A protein surface rich in charged side chains is already well served by water, so a binder must replace each interaction it displaces. The site considered here, on a cytidylate kinase-like family protein from Oscillospiraceae, posed this problem to an antibody Fv: acidic and basic residues lay among nonpolar patches, mostly on loops and helices. All structures and binding effects described here were predicted by computation, and none was measured.

Target sequence: MSHRIITIEREYASGGREIGEMIAERLGIPCYNREILQMASERCNVSMDYLETAEEAAPKSFLYTLMLTSSPTRTIEENLPLSDKVYIIETNIIRELAEKGDCVIVGRCASYILRDLENLFNVFIYADTKSRSERAVQEYHVDERRVEAMLRKIDKRRETFYSINTGGNWYDKDNYHLCLNSGALGLELCADIVVETAKKTIY

Starting design: VH: QVQLVQSGAEVKKPGSSVKVSCKASGGTFNRLANHWVRQAPGQGLEWIGRITTRFGRTNYNQKFKGRATITADKSTSTAYMELSSLRSEDTAVYYCARIASPLTIIFAYWGQGTLVTVSS VL: QIQLTQSPSSLSASVGDRVTITCSASSSIAPLYWYQQKPGKAPKAWIYYGSNLESGVPSRFSGSGSGTDYTLTISSLQPEDFATYYCQQDKFFQETFGGGTKVEIK

Backbone model:
């Protein structure tokens, strides 16, 4: 039985995670983001902090920064990518979740990992720098003086992670069925658009 | 149980085109992508490309980009692979293939193969 | 594009022998798959995700490895194991097969 999967890729602080949670609530299905990290942590015997640092970590502590600069599993030319073991384990988790039932999956190259599925709906959420900075400062408690550097750093990590693991370009609109500007539209309307579009395409 | 039934053997002249079909039965055509793989006599396996039918997304082996065209017809549960500008090196058995589930990601279902012979 | 190099290209062994086939990738992190193909037949899915046996595959078969180096092992070769074995990877929207290893029984 082929399940219906919605994937969310997103610029940092665009509200993509929140939109994913809204979509899942409105469809009555689970939304996976942190849960995938928890499952990967258990299978890899690595801390959640290590995986959060590599995937979606906000800049909350010195240990986060130190881990990024001193990870023994990084290649010389790659400062940020997950190790091969973590990517493979997350890939297995994502495939297992897609087999279990309908869901929303945020990030982690899910659109690529699940590329053979017909009932796959891939969404990219982006926003202008000003709206993303405001969300990061006000909701994620990022230092206002450093927020624009953090936006670029996290987006670059996501771009690099995607290209290393897929060979594609994260920003390429051709990777996605729908790209939405949450800064212009707001989170609620983005969620409504995705839900109604999914109902007319993969449902 | 998914079954993939391919069109019959073909003999073609150099410079022409061939279109091989692959009909799926067992109710899974719309669930998973269709892949095409070929094998020249006495040689290894070579992936040509894939298609998902709901949105028409294709990916091709760069070797065949520009010559191979993969399409699908959902109403007949049939995928097609067309190879143009045929050369003698294109003589091969052409297979369609699919995975069984997202969990395994291994080609578990194969068509019987279609021999395409390119000769003058 | 990731290249897969299988070694050896062919081998001959006796019934009961332990046989090892290797597959090396040009870069790491590829999940790897194995197929068995007998003459005149389509390939059969054999080992997925490096070490997991497909349904119906005898327990004398095993797969191991990670990163760039993978092996398929037959612990006690049987006459029905005469076939060509292919490795495959699916990273970068490009499916790639190894060149194959032909196993012949003396």
């Amino acid at each position: 039985m082929s399940h219906r999967i919605i994937t969310i890729e997103r610029e940092y602080a665009s509200g993509g995670r929140e939109i994913g949670e809204m979509i899942a609530e409105r469809l009555g299905i689970p939304c996976y983001n942190r849960e995938i990290l928890q499952m990967a942590s258990e299978r890899c015997n690595v801390s959640m902090d290590y995986l959060e640092t590599a995937e979606e970590a906000a800049p909350k502590s010195f240990l986060y920064t130190l881990m990024l600069t001193s990870s023994p599993t990084r290649t010389i030319e790659e400062n940020l990518p997950l190790s091969d073991k973590v990517y493979i384990i997350e890939t297995n988790i994502i495939r297992e979740l897609a087999e279990k039932g309908d869901c929303v999956i945020v990030g982690r190259c899910a659109s690529y990992i699940l590329r053979d599925l017909e009932n796959l709906f891939n969404v990219f959420i982006y926003a202008d720098t000003k709206s993303r900075s405001e969300r990061a400062v006000q909701e994620y408690h990022v230092d206002e003086r450093r927020v624009e550097a953090m936006l670029r750093k996290i987006d670059k990590r996501r771009e690099t992670f995607y290209s290393i693991n897929t060979g594609g370009n994260w920003y390429d609109k051709d990777n996605y069925h729908l790209c939405l500007n949450s800064g212009a539209l707001g989170l609620e309307l983005c969620a409504d658009i995705v839900v109604e579009t999914a109902k007319k395409t993969i449902y | 149980q998914v079954q993939l039934v391919q069109s019959g053997a073909e003999v073609k002249k150099p410079g022409s085109s061939v279109k091989v079909s692959c009909k799926a039965s067992g109710g899974t055509f719309n669930r998973l992508a269709n892949h095409w793989v070929r094998q020249a006599p006495g040689q290894g396996l070579e992936w040509i490309g894939r298609i998902t039918t709901r949105f028409g997304r294709t990916n091709y082996n760069q070797k065949f980009k520009g010559r191979a065209t993969i399409t699908a017809d959902k109403s007949t549960s049939t995928a097609y692979m067309e190879l143009s500008s045929l050369r003698s090196e294109d003589t091969a058995v052409y297979y369609c293939a699919r995975i069984a589930s997202p969990l395994t990601i291994i080609f578990a279902y194969w068509g019987q193969g279609t021999l395409v012979t390119v000769s003058s | 594009q990731i290249q897969l190099t299988q070694s050896p290209s062919s081998l001959s062994a006796s019934v009961g022998d332990r046989v090892t086939i290797t597959c090396s990738a040009s870069s790491s992190i590829a999940p790897l798959y194995w197929y068995q193909q007998k003459p005149g037949k389509a390939p059969k899915a054999w080992i997925y995700y490096g070490s997991n046996l497909e349904s119906g595959v005898p327990s004398r078969f095993s797969g191991s490895g990670s990163g760039t180096d993978y092996t398929l092992t037959i612990s006690s070769l049987q006459p029905e194991d005469f076939a060509t074995y292919y490795c495959q990877q699916d990273k970068f929207f490009q499916e790639t097969f190894g060149g194959g290893t032909k196993v012949e029984i003396k």

Numbering is sequential along each chain. Antibody residues are marked heavy or light, and all others belong to the target.

## Step 1: light P31E/E95R

With light P31E/E95R, the antibody was predicted to bind far more tightly than the starting design. Neither original residue had made steady contact. Light E31, in CDR-L1, formed a salt bridge with target R95, while light R95, in CDR-L3, just grazed target D116. Both substitutions placed a charge near its opposite, which probably helped, although their contributions were not separated. The variant became the working design.

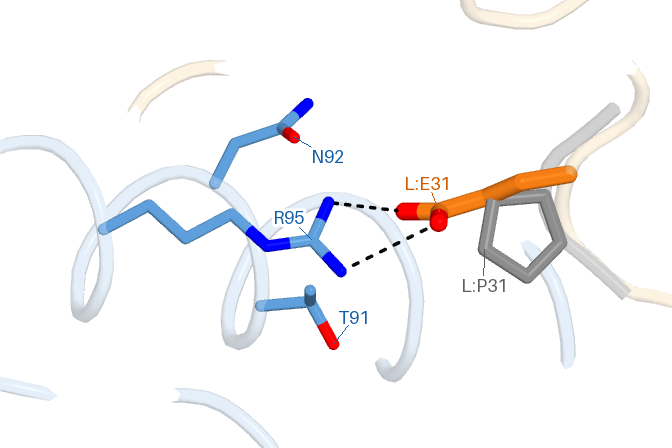
Light P31E is shown near target T91, N92 and R95, with the old side chain gray, the new one orange and target residues blue. Each close-up shows one of several predicted models, with close polar atoms joined by dashes; the discussion ignores those that don't recur across predictions.

## Step 2: heavy T52Y

Heavy T52Y underperformed the working design in silico by a wide margin and was discarded. The threonine, in CDR-H2, had rested against target E118, whereas the tyrosine variant could not be placed reliably on the target. A large, rigid ring may not have fitted so close to the target loop.

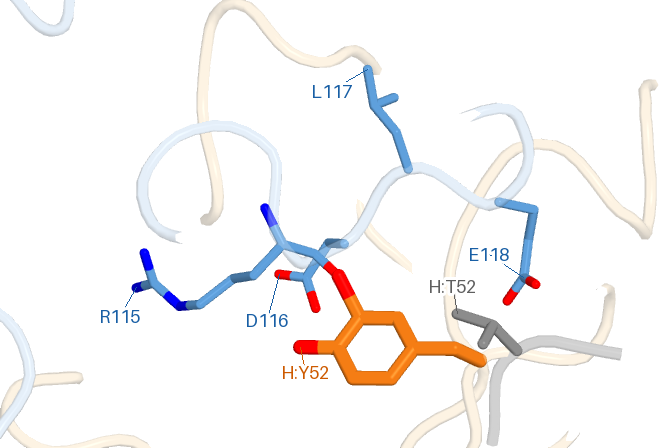
Heavy T52Y is shown beside target R115, D116, L117 and E118.

## Step 3: heavy T52R/R57K

Weaker binding was predicted for heavy T52R/R57K. Heavy R52 still touched target E118 and added a hydrogen bond to the R115 backbone, while heavy K57, also in CDR-H2, preserved the bond to the D174 backbone. Elsewhere, however, heavy P102 lost its packing against L117, as did light A30 against Y87. The added bond apparently did not repay the wider disturbance, and the pair was dropped.

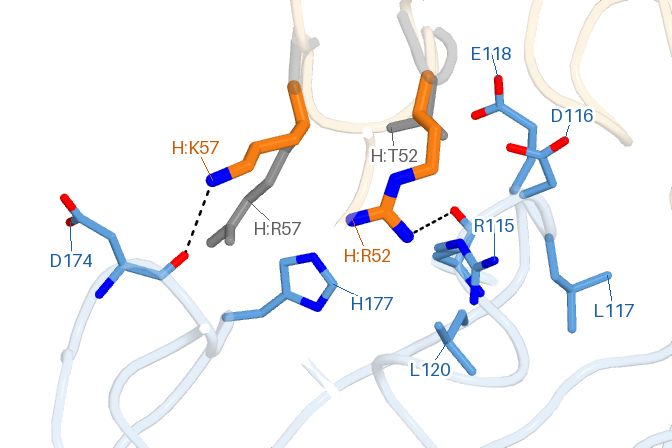
Heavy T52R/R57K is shown with target R115 to E118, L120, D174 and H177.

## Step 4: heavy A33Y/H35K

The heavy A33Y/H35K variant was predicted to bind far more weakly and was rejected. Both original CDR-H1 residues had lain against target D116 and hydrogen-bonded to it, heavy A33 doing so backbone to backbone. No dependable complex emerged for the variant. Lysine might seem a natural partner for aspartate, but the new side chains probably could not share this snug site, and either could have been responsible.

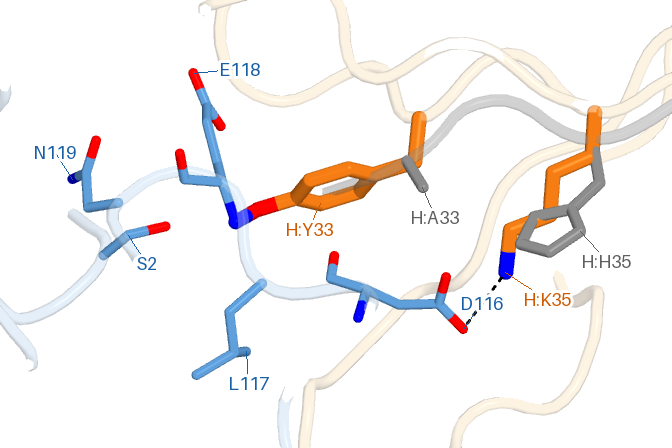
Heavy A33Y/H35K is shown near target S2 and D116 to N119.

## Step 5: heavy L32I/A33G

Heavy L32I/A33G, in CDR-H1, underperformed in silico. Leucine had packed against target L117, but isoleucine only brushed D116, L117 and E118. Glycine kept the backbone hydrogen bond to D116 while losing alanine's packing. Heavy T52 gained contact with D116, and light R95 formed a salt bridge to it, yet the looser fit of CDR-H1 seemed to matter more. The working design was unchanged.

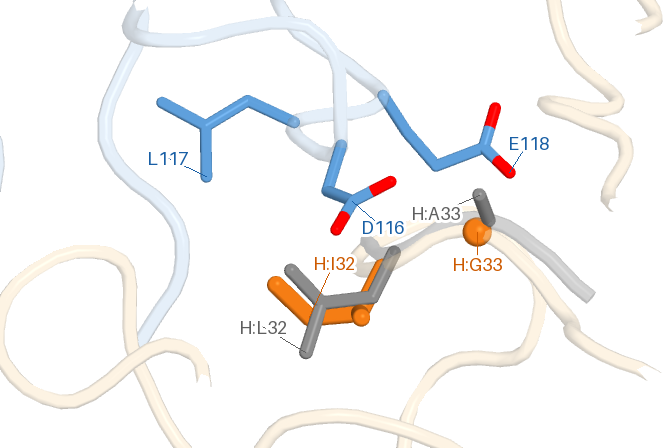
Heavy L32I/A33G is shown against target D116, L117 and E118.

## Step 6: heavy L103W

Predicted binding weakened with heavy L103W, which was set aside. This CDR-H3 leucine had leaned on target E96 and E99 in a helix, and tryptophan extended the contact to target R95. Heavy R54 gained a hydrogen bond to the E118 backbone, while heavy H35 stopped packing against D116. These mixed changes offered no clear explanation, but covering more of the helix was evidently not enough.

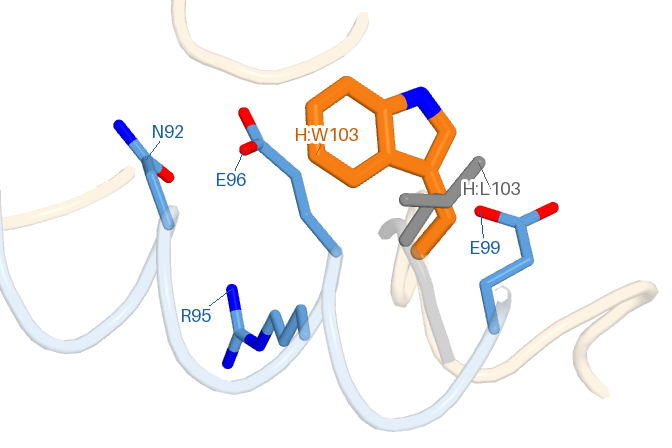
Heavy L103W is shown with target N92, R95, E96 and E99.

## Step 7: heavy L103I/light D90G

The combination heavy L103I/light D90G underperformed in silico and was not retained. Isoleucine kept contact with target E99 but lost E96. In CDR-L3, glycine preserved a backbone hydrogen bond to target R115 but gave up aspartate's salt bridge. Packing by heavy H35 on D116 and light A30 on Y87 also disappeared, although light R95 gained a salt bridge to D116. Depriving R115 of its countercharge was a plausible cost, though not an isolated one.

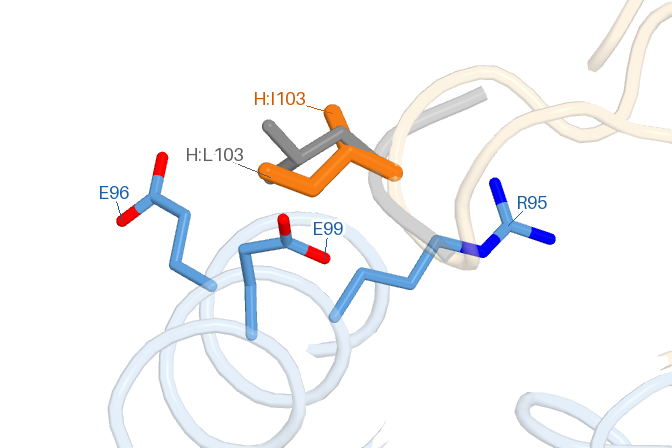
Heavy L103I is shown beside target R95, E96 and E99.

## Step 8: heavy N34V/light F93H

Heavy N34V/light F93H outperformed the working design in silico and replaced it. Heavy position 34, in CDR-H1, made no steady target contact before or after. In CDR-L3, histidine lay against target Y112 and R115 just as phenylalanine had. The contacts therefore did not explain the gain, although valine might have acted indirectly by supporting its loop.

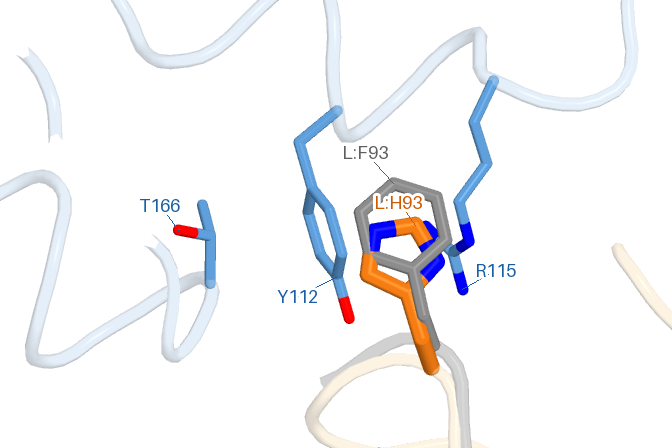
Light F93H is shown with target Y112, R115 and T166.

## Step 9: heavy L32Y

The variant carrying heavy L32Y was predicted to bind more tightly and became the working design. Tyrosine maintained leucine's packing against target L117, while heavy R54 and heavy R57 gained hydrogen bonds to the backbones of E118 and Y176, respectively. The aromatic ring may have seated CDR-H1 in a way that also favored neighboring CDR-H2.

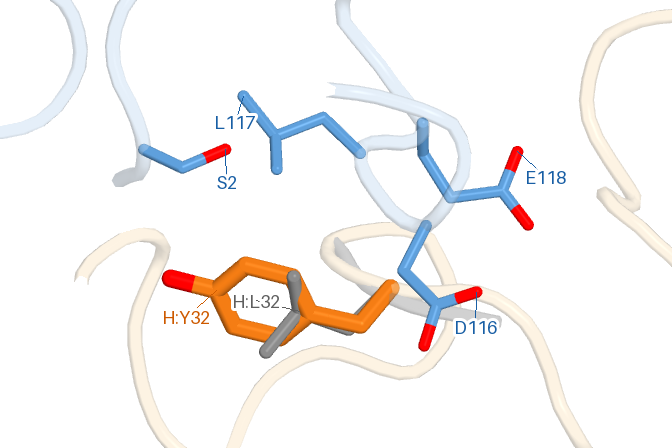
Heavy L32Y is shown near target S2, D116, L117 and E118.

## Step 10: light H93F

The reversion light H93F left predicted binding about the same, and the working design kept histidine. Either ring rested against target Y112 and R115, so the position seemed indifferent to their difference in polarity. This suggested that heavy N34V had supplied the gain in step 8, although the background now included heavy Y32.

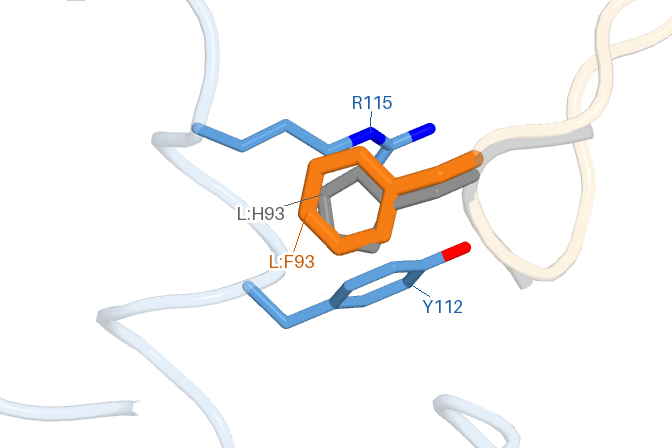
Light H93F is shown against target Y112 and R115.

## Step 11: heavy T52S/I99Y

In silico, heavy T52S/I99Y greatly underperformed and was discarded. Heavy T52 had contacted target E118, and heavy I99, in CDR-H3, had contacted D116. The variant gave no trustworthy binding geometry. Tyrosine may have crowded D116, but a cost from removing threonine's methyl group could not be excluded.

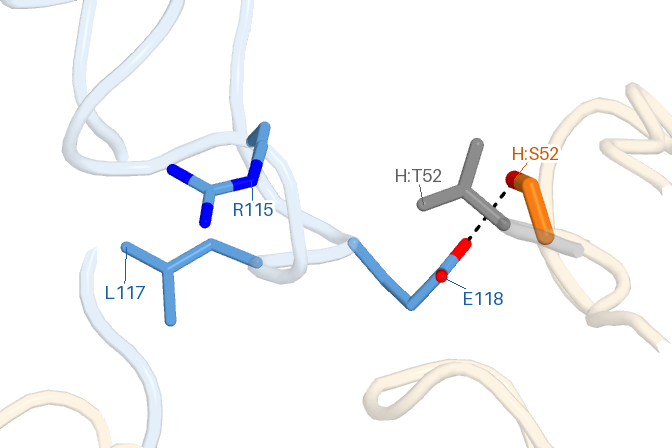
Heavy T52S is shown beside target R115, L117 and E118.

## Step 12: heavy T53V

Heavy T53V performed on a par with the working design in silico and was not adopted. This CDR-H2 threonine had hydrogen-bonded to target E118 through both backbone and side chain. Valine, similar in shape but lacking the hydroxyl, kept only the backbone bond. The hydroxyl perhaps gained little by exchanging water for glutamate.

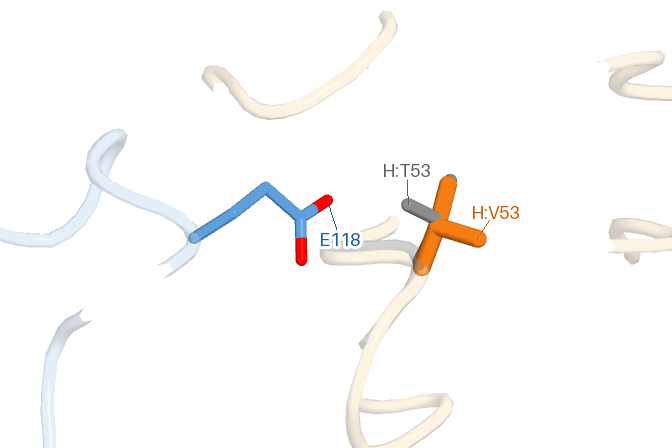
Heavy T53V is shown with target E118.

## Step 13: heavy Y32L/light A30I

With heavy Y32L/light A30I, the antibody was predicted to bind more weakly, so neither substitution was kept. Leucine still met target L117, and in CDR-L1 isoleucine added Y87 to alanine's contact with I88. Heavy H35 gained packing against D116, and heavy R57 exchanged the Y176 backbone for that of N175. However, heavy R54 lost its bond to the E118 backbone, and light R95 its salt bridge to D116. The result agreed with the preference for tyrosine in step 9, leaving the effect of light A30I unresolved.

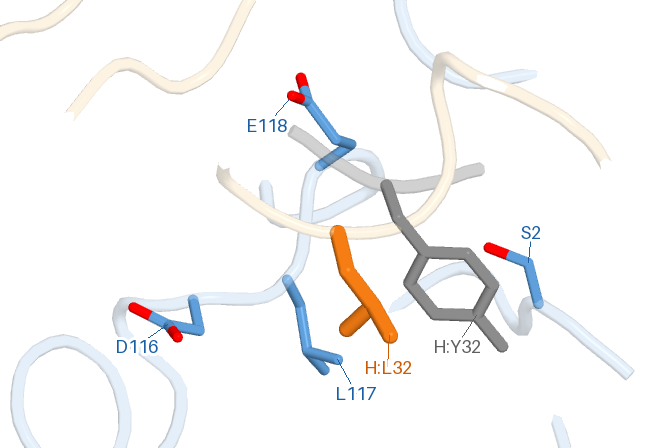
Heavy Y32L is shown near target S2, D116, L117 and E118.

## Step 14: heavy I99P/light S28G

Far weaker binding was predicted for heavy I99P/light S28G, and the pair was rejected. Heavy I99 had packed against target D116, whereas light S28, in CDR-L1, had no steady contact in the working design. The variant's position on the target was uncertain. Proline restricts the backbone and may have distorted CDR-H3, though glycine could also have loosened CDR-L1.

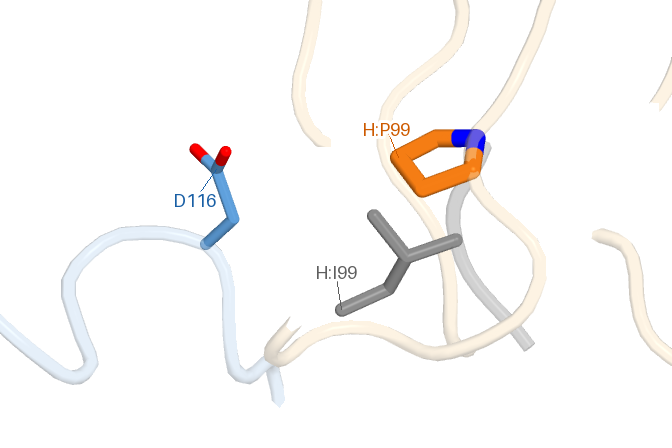
Heavy I99P is shown beside target D116.

## What the predictions favored

The best design was the one from step 9, carrying heavy L32Y/N34V and light P31E/F93H/E95R. It had a confidently modelled interface and was predicted to bind far more tightly than the start.

Final design: VH: QVQLVQSGAEVKKPGSSVKVSCKASGGTFNRYAVHWVRQAPGQGLEWIGRITTRFGRTNYNQKFKGRATITADKSTSTAYMELSSLRSEDTAVYYCARIASPLTIIFAYWGQGTLVTVSS VL: QIQLTQSPSSLSASVGDRVTITCSASSSIAELYWYQQKPGKAPKAWIYYGSNLESGVPSRFSGSGSGTDYTLTISSLQPEDFATYYCQQDKFHQRTFGGGTKVEIK

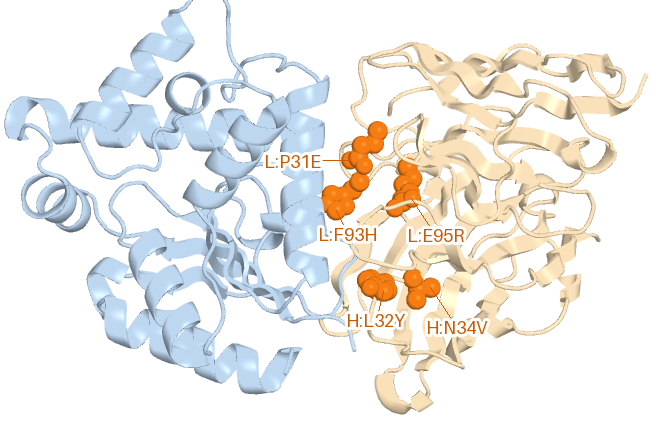
The whole final complex is shown with the target pale blue, the binder pale orange and side chains that differ from the start as orange spheres.

The modelled interface centered on the target loop from R115 to E118. The predictions favored complementary charges: heavy R50 and light R95 at target D116, light D90 at target R115, and light E31 at target R95 on the nearby helix. They also favored close packing, with small heavy A33, hydrogen-bonding heavy H35 and aliphatic heavy I99 around D116, and compact heavy T52 against E118.

Tyrosine was preferred at heavy 32 against L117, leucine at heavy 103 against the helix, and probably valine at heavy 34. Light 93 accepted either ring tested, and heavy 53 did not need its hydroxyl. Heavy F55 and light F92 supplied aromatic packing but were never varied. The predictions argued against bulky residues at heavy 52 and 103 and, on the less certain evidence of paired substitutions, against crowding D116, loosening the packing of CDR-H1, placing proline at heavy 99 or removing the acidic partner of R115.